# A nanobody against a Tremellomycetes peroxiredoxin

The target is a thioredoxin-dependent peroxiredoxin from Tremellomycetes.

Target sequence: MTHPLIGKPAPQLELPSVPDGGPYKLPIGEKPIALFFFPKAGSKGCTMEACSFRDAQNENVTFKRHPGLTVVGISSDSTEKQQIFADQHSLPYPLISDVDSKAREAYQVDKAFLGLSQGRSTFFIDSKGTIKGVCDKMLDYSAHVKFVEKMLIEIE

Starting nanobody, numbered sequentially: QVQLVESGGGSVQAGGSLRLSCAASGQTSSIAFMGWFRQAPGKEREGVAALLRIDGATYYADSVKGRFTVSLDNAKNTVYLQMNSLKPEDTALYYCAAVDVSSDDPTSEKQLPYWGQGTQVTVSA

Folding the sequences together gives this model.
Amino acid sequence: MTHPLIGKPAPQLELPSVPDGGPYKLPIGEKPIALFFFPKAGSKGCTMEACSFRDAQNENVTFKRHPGLTVVGISSDSTEKQQIFADQHSLPYPLISDVDSKAREAYQVDKAFLGLSQGRSTFFIDSKGTIKGVCDKMLDYSAHVKFVEKMLIEIE
Amino acid sequence: QVQLVESGGGSVQAGGSLRLSCAASGQTSSIAFMGWFRQAPGKEREGVAALLRIDGATYYADSVKGRFTVSLDNAKNTVYLQMNSLKPEDTALYYCAAVDVSSDDPTSEKQLPYWGQGTQVTVSA
């Protein structure tokens, strides 16, 4: 059940993003990263997850003790759909557009429910570029922010 | 503890329709996912259609899109599969499965912990 990339170097990504519109390169090896893969921009569950990360950055005591943490969302949606999603919910972090599933393949984010759904996974990458943990909860949207909170405490 | 009971299977000629039902009982308030899966002889079990309770999202295998419709009656804790334009390749044992949101078990969602006994669907040419 352990994700095969835990303890391994995080795969580098340079893919289209919003709000910048151009390629976004993950700051691997510089700062801690919470990279969260979500199935579909605009769905209620993805909205709840994305907004919980936004709210945690502003209000969660543990996140606030780690202002260097970089939060990045990623889905297979186009940059156009992702920009609408980010604007509608005032998301303060970048969203990466993985239309060809290159990032999902590199991070081995498997489909859920015997292939019926894209997976929902959050990776915590430490400042040295090592994946320290993965949260694969499909149905508990708040578990992903709680997972990142736990990872931040562990690096203190 | 959740129990699932399927019904509505049977034999039908190609082009026909069937409606499957799956009634959930027990600790149903925590069910977040209910779905239909099938297994033909000599093949691996595959996902057919599913529904998430939290946002009403529906999922369909490509082979059934436009022909099958999944729906949920929350008051009865019953998921339905309306199967139209049936083809011989739809012949299989159809299973209902469910996932609850467990506060402490991160692996429960991947394993599909609750399954019914299955109901046979046979589509003749």

All structures and effects below come from a structural model, so they are plausible predictions that no measurement has verified.

## CDR2 and the surrounding loops

What does p.Ala50Ile/p.Asp105Asn/p.Ser108Tyr/p.Leu112Trp do to the starting nanobody? In CDR2, Ala50 grazes target Leu116. In CDR3, the Asp105 backbone hydrogen-bonds to target Lys137, Leu112 rests on target Leu114, and Ser108 has no regular partner.

The variant scores below the start, which remains the parent. It cannot be placed reliably on the target, so its contacts are unknown. Three side chains grow considerably, making crowding one possible cause.

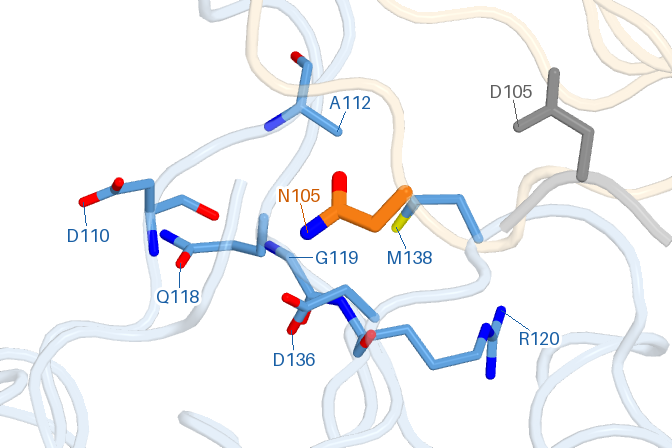
The p.Asp105Asn mutation, overlaid on the parent's pose near target Arg120, Asp136 and Met138, with the old side chain gray, the new one orange and target residues blue. In every panel, a dashed line is a polar contact in that particular model; only those that persist from model to model count as bonds in the text.

How does p.Ala32Gly/p.Asp55Tyr/p.Glu109Ser/p.Leu112Pro compare? Ala32 in CDR1 touches target Leu139, and Asp55 in CDR2 meets target Lys44 and Gly45. Glu109 lies along target Lys137 to Leu139, and Leu112 against target Leu114.

Predicted affinity is about unchanged, and the parent stays. Tyr55 spreads over target Lys44, Gly45, Met48 and Tyr141, Ser109 forms a backbone hydrogen bond with target Phe113, and Pro112 keeps the old contact. Gly32 only skims target Leu139, and the binder's Ile54 loses target Tyr141. Gains and losses may cancel.

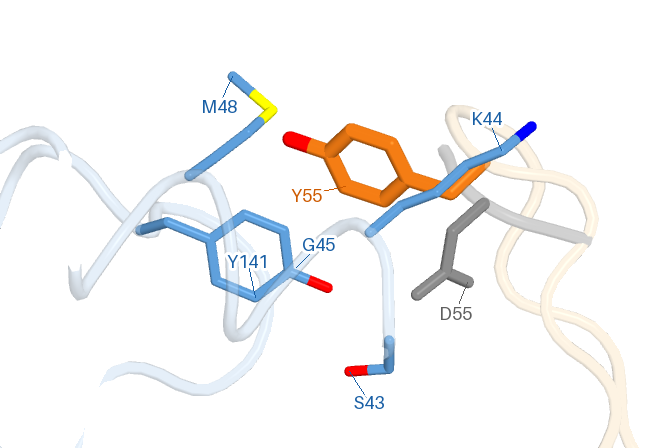
The p.Asp55Tyr mutation with target Lys44, Gly45, Met48 and Tyr141.

What follows from p.Leu52Ile alone, where the CDR2 leucine leans on target Phe113?

Predicted affinity increases, and this variant becomes the parent. Ile52 now sits against target Leu139. The two side chains are isomers, so shape is the likely reason: branching at the beta carbon may fit this hydrophobic patch more closely.

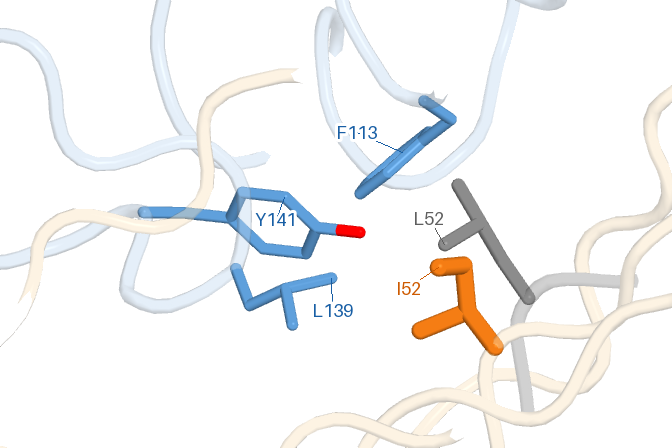
The p.Leu52Ile mutation with target Phe113, Leu139 and Tyr141.

What about p.Tyr59His, which replaces a CDR2 ring lying over target Leu116 and Ser117?

It scores level with the parent and is set aside. His59 still touches target Leu116 and hydrogen-bonds to its backbone, perhaps making up for the lost contact with target Ser117.

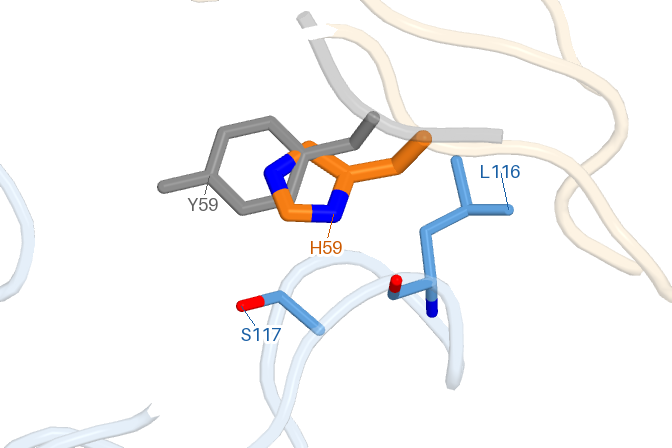
The p.Tyr59His mutation with target Leu116 and Ser117.

## The faces around target Phe113, Asp136 and Leu139

Phe33 in CDR1 meets target Phe113, and Val99 in CDR3 meets target Leu139. How does p.Phe33Trp/p.Val99Thr fare?

It underperforms the parent in silico. Trp33 extends to target Leu116 while keeping its old partner, but Thr99 only brushes target Phe113 and Leu139, and the binder's Leu112 leaves target Leu114. Either the bulkier ring or a hydroxyl in hydrophobic surroundings could be responsible.

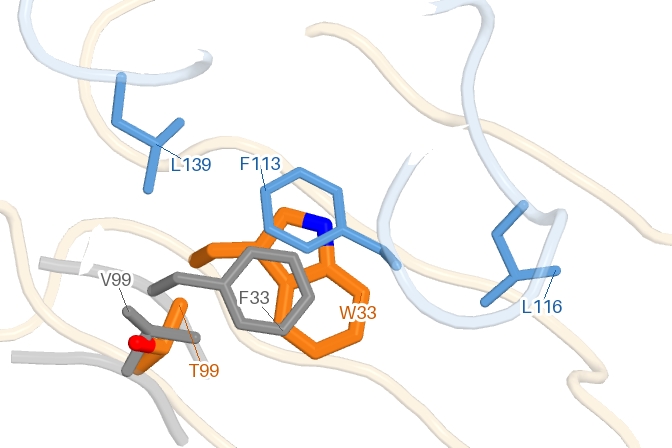
The p.Phe33Trp/p.Val99Thr mutations with target Phe113, Leu116 and Leu139.

In the current parent, Asp105 of CDR3 has no lasting partner. What is the effect of p.Asp105Ser?

The score hardly moves, and the parent is retained. Ser105 hydrogen-bonds to the backbone of target Asp136. Such bonds may yield little net gain when they replace bonds to water.

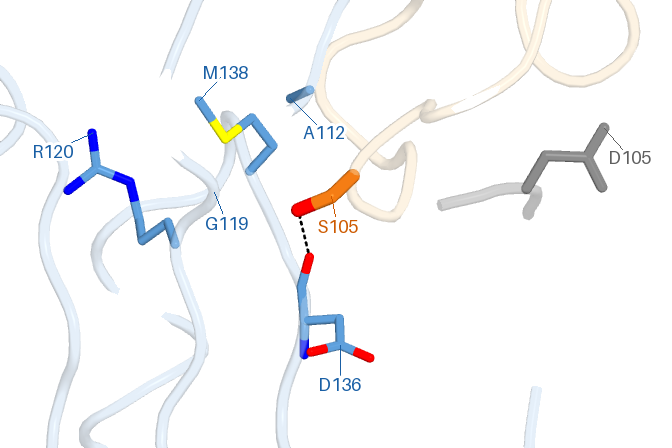
The p.Asp105Ser mutation, with the parent overlaid on the new pose, near target Arg120, Asp136 and Met138.

Where does p.Phe33Tyr/p.Ile52Leu/p.Asp55Glu/p.Ser108Gly land? Phe33 touches target Phe113 and Ile52 target Leu139. Asp55 lies against target Lys44 and hydrogen-bonds to target Tyr141, while Ser108 is unengaged.

Predicted affinity is much lower than the parent's. Tyr33 and Glu55 keep the old contacts, Glu55 adds a hydrogen bond to target Gly45, and Gly108 stays free. However, both Leu52 and the binder's Val99 pull away from target Leu139. Undoing the isoleucine probably contributes, though it may not explain the whole drop.

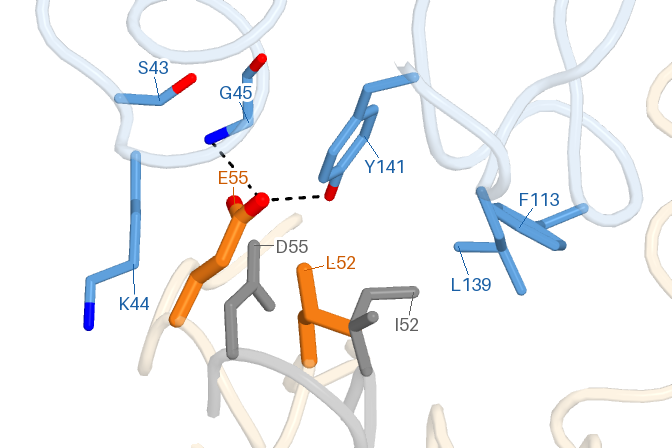
The p.Ile52Leu/p.Asp55Glu mutations with target Lys44, Gly45, Phe113, Leu139 and Tyr141.

And p.Ile52Val/p.Asp55Glu/p.Ser108Met/p.Glu109Phe? The first three positions start as in the previous comparison, and Glu109 now touches target Leu114.

This variant roughly ties with the parent, which stays. Val52 holds on to target Leu139, consistent with a preference for beta branching. Glu55 again bonds to target Gly45 and Tyr141, Met108 reaches target Phe113, and Phe109 lies on target Asp110, Ala112 and Asp136. The extra contacts bring no net benefit.

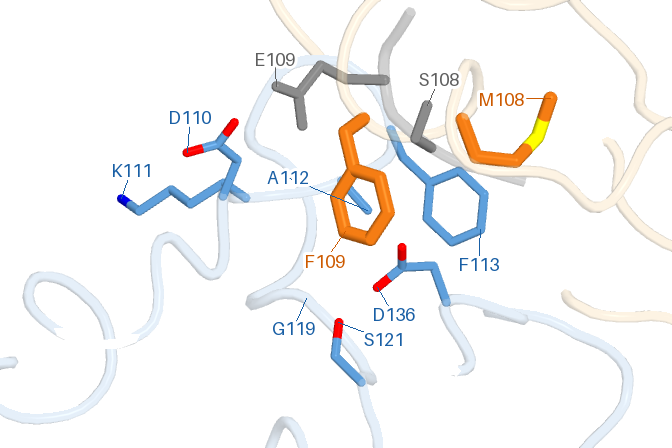
The p.Ser108Met/p.Glu109Phe mutations with target Asp110, Ala112, Phe113 and Asp136.

What happens with p.Ile52Ser/p.Thr58Met/p.Asp100Thr/p.Ser102Pro? Of these CDR2 and CDR3 residues, only Ile52 consistently touches the target, at its Leu139.

The variant is greatly inferior to the parent by the score. None of the new residues engages the target, and the nanobody shifts, separating its Asp55, Val99 and Leu112 from target Lys44, Leu139 and Leu114, respectively. Serine is probably too small and polar to replace isoleucine, although the proline could also distort CDR3.

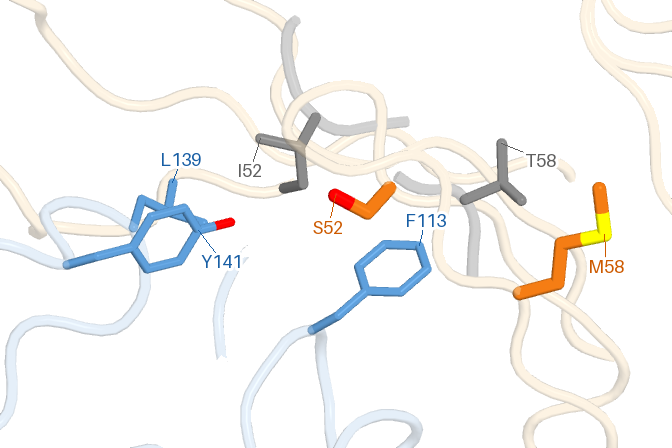
The p.Ile52Ser/p.Thr58Met mutations with target Phe113, Leu139 and Tyr141.

## The CDR2 edge beside target Lys44 and Tyr141

How does p.Phe33Tyr/p.Asp55Tyr/p.Tyr59Phe/p.Ser103Thr perform? Phe33 contacts target Phe113, Asp55 target Lys44 and Tyr141, and Tyr59 target Leu116 and Ser117. Ser103 in CDR3 grazes target Lys137.

Predicted affinity decreases, so the parent stands. Tyr55 lies on target Lys44 and Gly45 without the hydrogen bond to target Tyr141, Phe59 keeps only target Ser117, and Thr103 is detached. Tyr33 reaches target Leu139 as the binder's Val99 loses it. That loss accompanies both Tyr33 variants, suggesting that the added hydroxyl intrudes.

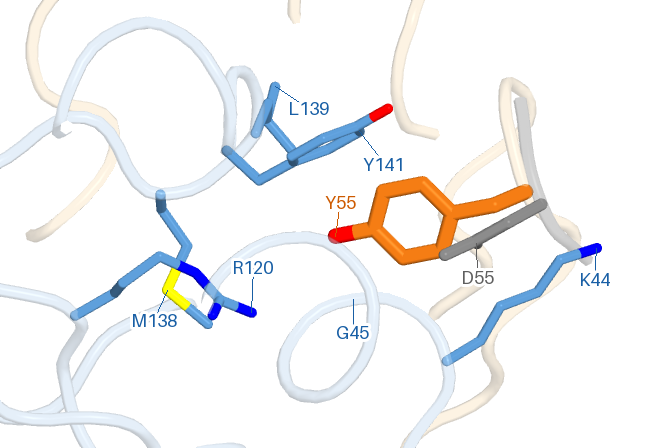
The p.Asp55Tyr mutation with target Lys44, Gly45 and Tyr141.

Ile54 in CDR2 has no dependable contact in this parent. What does p.Ile54Leu change?

Predicted affinity is essentially the same, and the mutation is not kept. Leu54 reaches target Tyr141, and the binder's Glu109 picks up target Met138, but these contacts apparently add little.

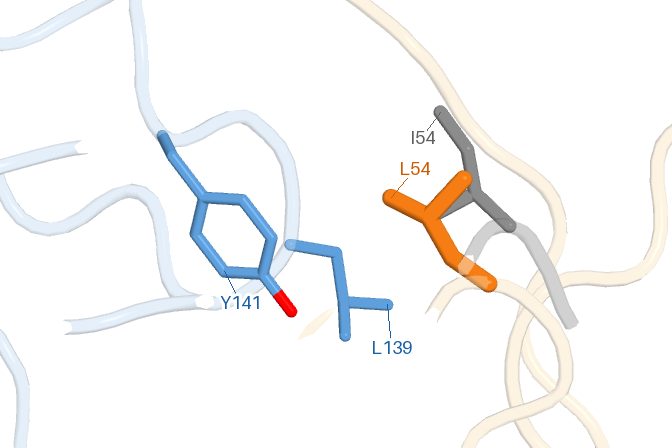
The p.Ile54Leu mutation with target Leu139 and Tyr141.

What does p.Asp55Ser do, given that the aspartate adjoins target Lys44 and hydrogen-bonds to target Tyr141?

It scores below the parent. Ser55 retains both interactions, so the contacts alone do not explain the result. Losing a negative charge beside the lysine is a plausible cause. The earlier tie with uncharged Tyr55 suggests that a broad ring or accompanying mutations can sometimes compensate.

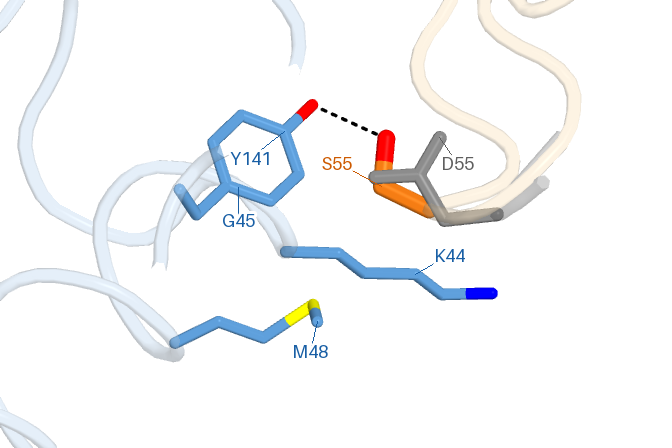
The p.Asp55Ser mutation with target Lys44, Gly45, Met48 and Tyr141.

## CDR3 along target Asp136 to Asp140

What comes of p.Tyr59His/p.Asp105Ser/p.Pro106Leu/p.Thr107Ser? Tyr59 covers target Leu116 and Ser117, while the three CDR3 residues lack stable partners.

The variant outperforms the parent in silico and replaces it. In a shifted pose, Ser105, Ser107 and the Leu106 backbone hydrogen-bond to target Asp136. Leu106 also nestles against target Ala112 and Gly119, and His59 stays on target Leu116. The first two mutations were each neutral alone, which points to the other two or to the combination. Removing proline frees a backbone NH and may let the loop settle against the target.

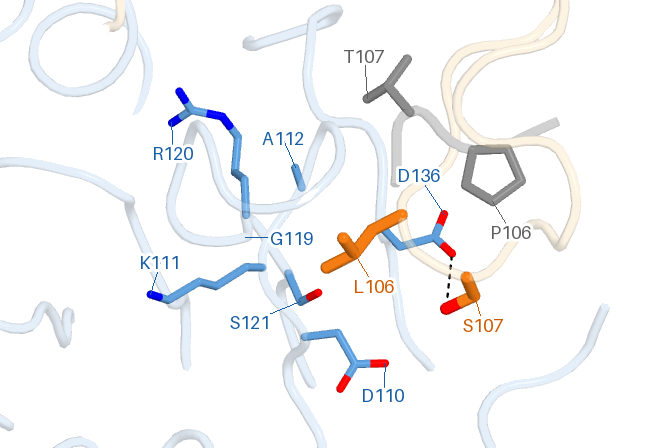
The p.Pro106Leu/p.Thr107Ser mutations, with the parent overlaid on the new pose, near target Ala112, Gly119 and Asp136.

How does this parent respond to p.Leu106Ile/p.Ser107Ile/p.Gln111Tyr/p.Leu112Ile? Leu106 and Ser107 both bond to target Asp136, Gln111 bonds to the backbone of target Phe113, and Leu112 touches target Phe113 and Leu114.

Predicted affinity decreases sharply, and the variant is dropped. The pose moves, all three isoleucines disengage, Tyr111 touches target Met1 instead, and the binder's Ser105 loses its bond to target Asp136. Isoleucine cannot supply serine's hydroxyl, and its branching may hinder this loop's conformation, but no single mutation can be blamed.

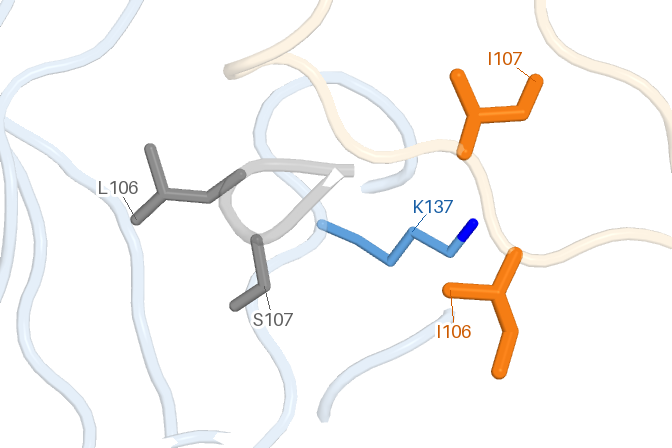
The p.Leu106Ile/p.Ser107Ile mutations, with the parent overlaid on the new pose, and target Lys137.

What is the result of p.Val99Ala/p.Asp104Gly? Val99 rests on target Leu139, while Asp104 runs along target Lys137 to Asp140, hydrogen-bonding throughout.

The variant is superior by the score and becomes the parent. Ala99 only skims target Leu139, and Gly104 makes a backbone hydrogen bond with target Met138. As the pose shifts, the binder's Ile52 gains target Phe113, His59 gains target Ser117, and Val101 gains target Asp140, though Phe37 loses target Leu116. Smaller residues may let CDR3 seat differently, and removing an acid near target Asp136 and Asp140 may ease repulsion. The two effects cannot be separated.

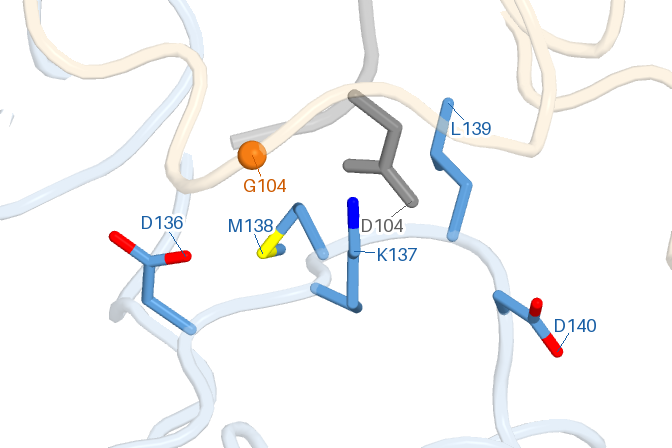
The p.Asp104Gly mutation with target Asp136, Lys137, Met138, Leu139 and Asp140.

## CDR1 and CDR2 at the hydrophobic patch

With Phe33 against target Phe113 and Ile54 against target Tyr141, how does p.Phe33Ala/p.Ile54Leu compare?

It scores about equal to the parent and is not adopted. Ala33 touches target Phe113 and Leu139, the binder's Ala50 also reaches target Phe113, and Leu54 meets target Lys44 and Tyr141. Meanwhile, the binder's Asp55 loses its hydrogen bonds to target Gly45 and Tyr141. The ring at position 33 seems dispensable here, perhaps because neighbors fill in.

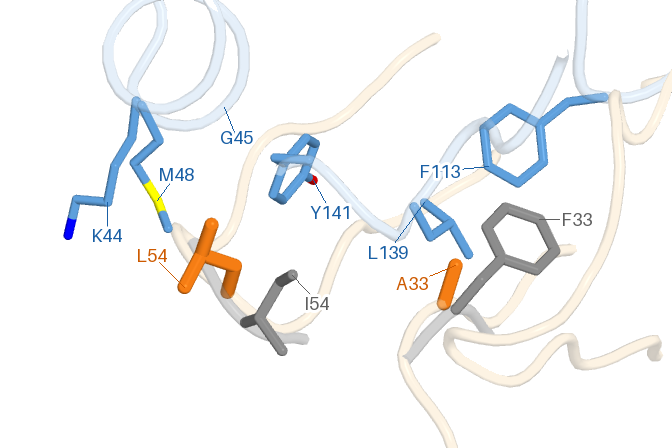
The p.Phe33Ala/p.Ile54Leu mutations with target Lys44, Phe113, Leu139 and Tyr141.

## What the target favors

The best design carries p.Leu52Ile/p.Tyr59His/p.Val99Ala/p.Asp104Gly/p.Asp105Ser/p.Pro106Leu/p.Thr107Ser. Its predicted affinity is far higher than the start's, and its interface is modelled with confidence.

Final sequence: QVQLVESGGGSVQAGGSLRLSCAASGQTSSIAFMGWFRQAPGKEREGVAALIRIDGATHYADSVKGRFTVSLDNAKNTVYLQMNSLKPEDTALYYCAAADVSSGSLSSEKQLPYWGQGTQVTVSA

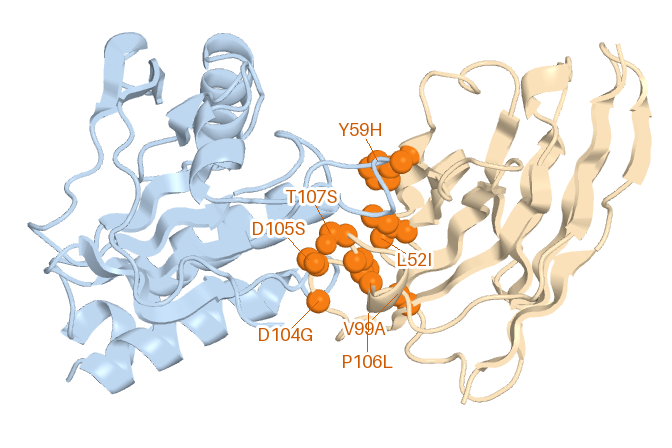
The final complex, with the target pale blue, the nanobody pale orange and side chains that differ from the start as orange spheres.

The predictions favor hydrophobic cover for target Phe113 and Leu139. Both are met by the binder's Ile52 and, in the final pose, Leu106, with Phe33 and Ala32 alongside. Position 52 appears to need a beta-branched hydrophobic side chain, with isoleucine the best supported. Framework Phe37, Arg45 and Gly47 hold target Leu114, and either histidine or tyrosine at binder position 59 suits target Leu116 and Ser117.

Beside target Lys44, Gly45 and Tyr141, the predictions favor aspartate at binder position 55, with isoleucine or leucine at 54. Along target Asp136 to Met138, they favor backbone hydrogen bonds from small CDR3 residues, namely Ser102, Gly104 and Ser105.

They argue against serine at binder position 55. Less certainly, because these mutations came in groups, they also disfavor serine at 52, rings larger than phenylalanine at 33, and bulky or beta-branched replacements made together in CDR3. Extra contacts alone often leave predicted affinity unchanged.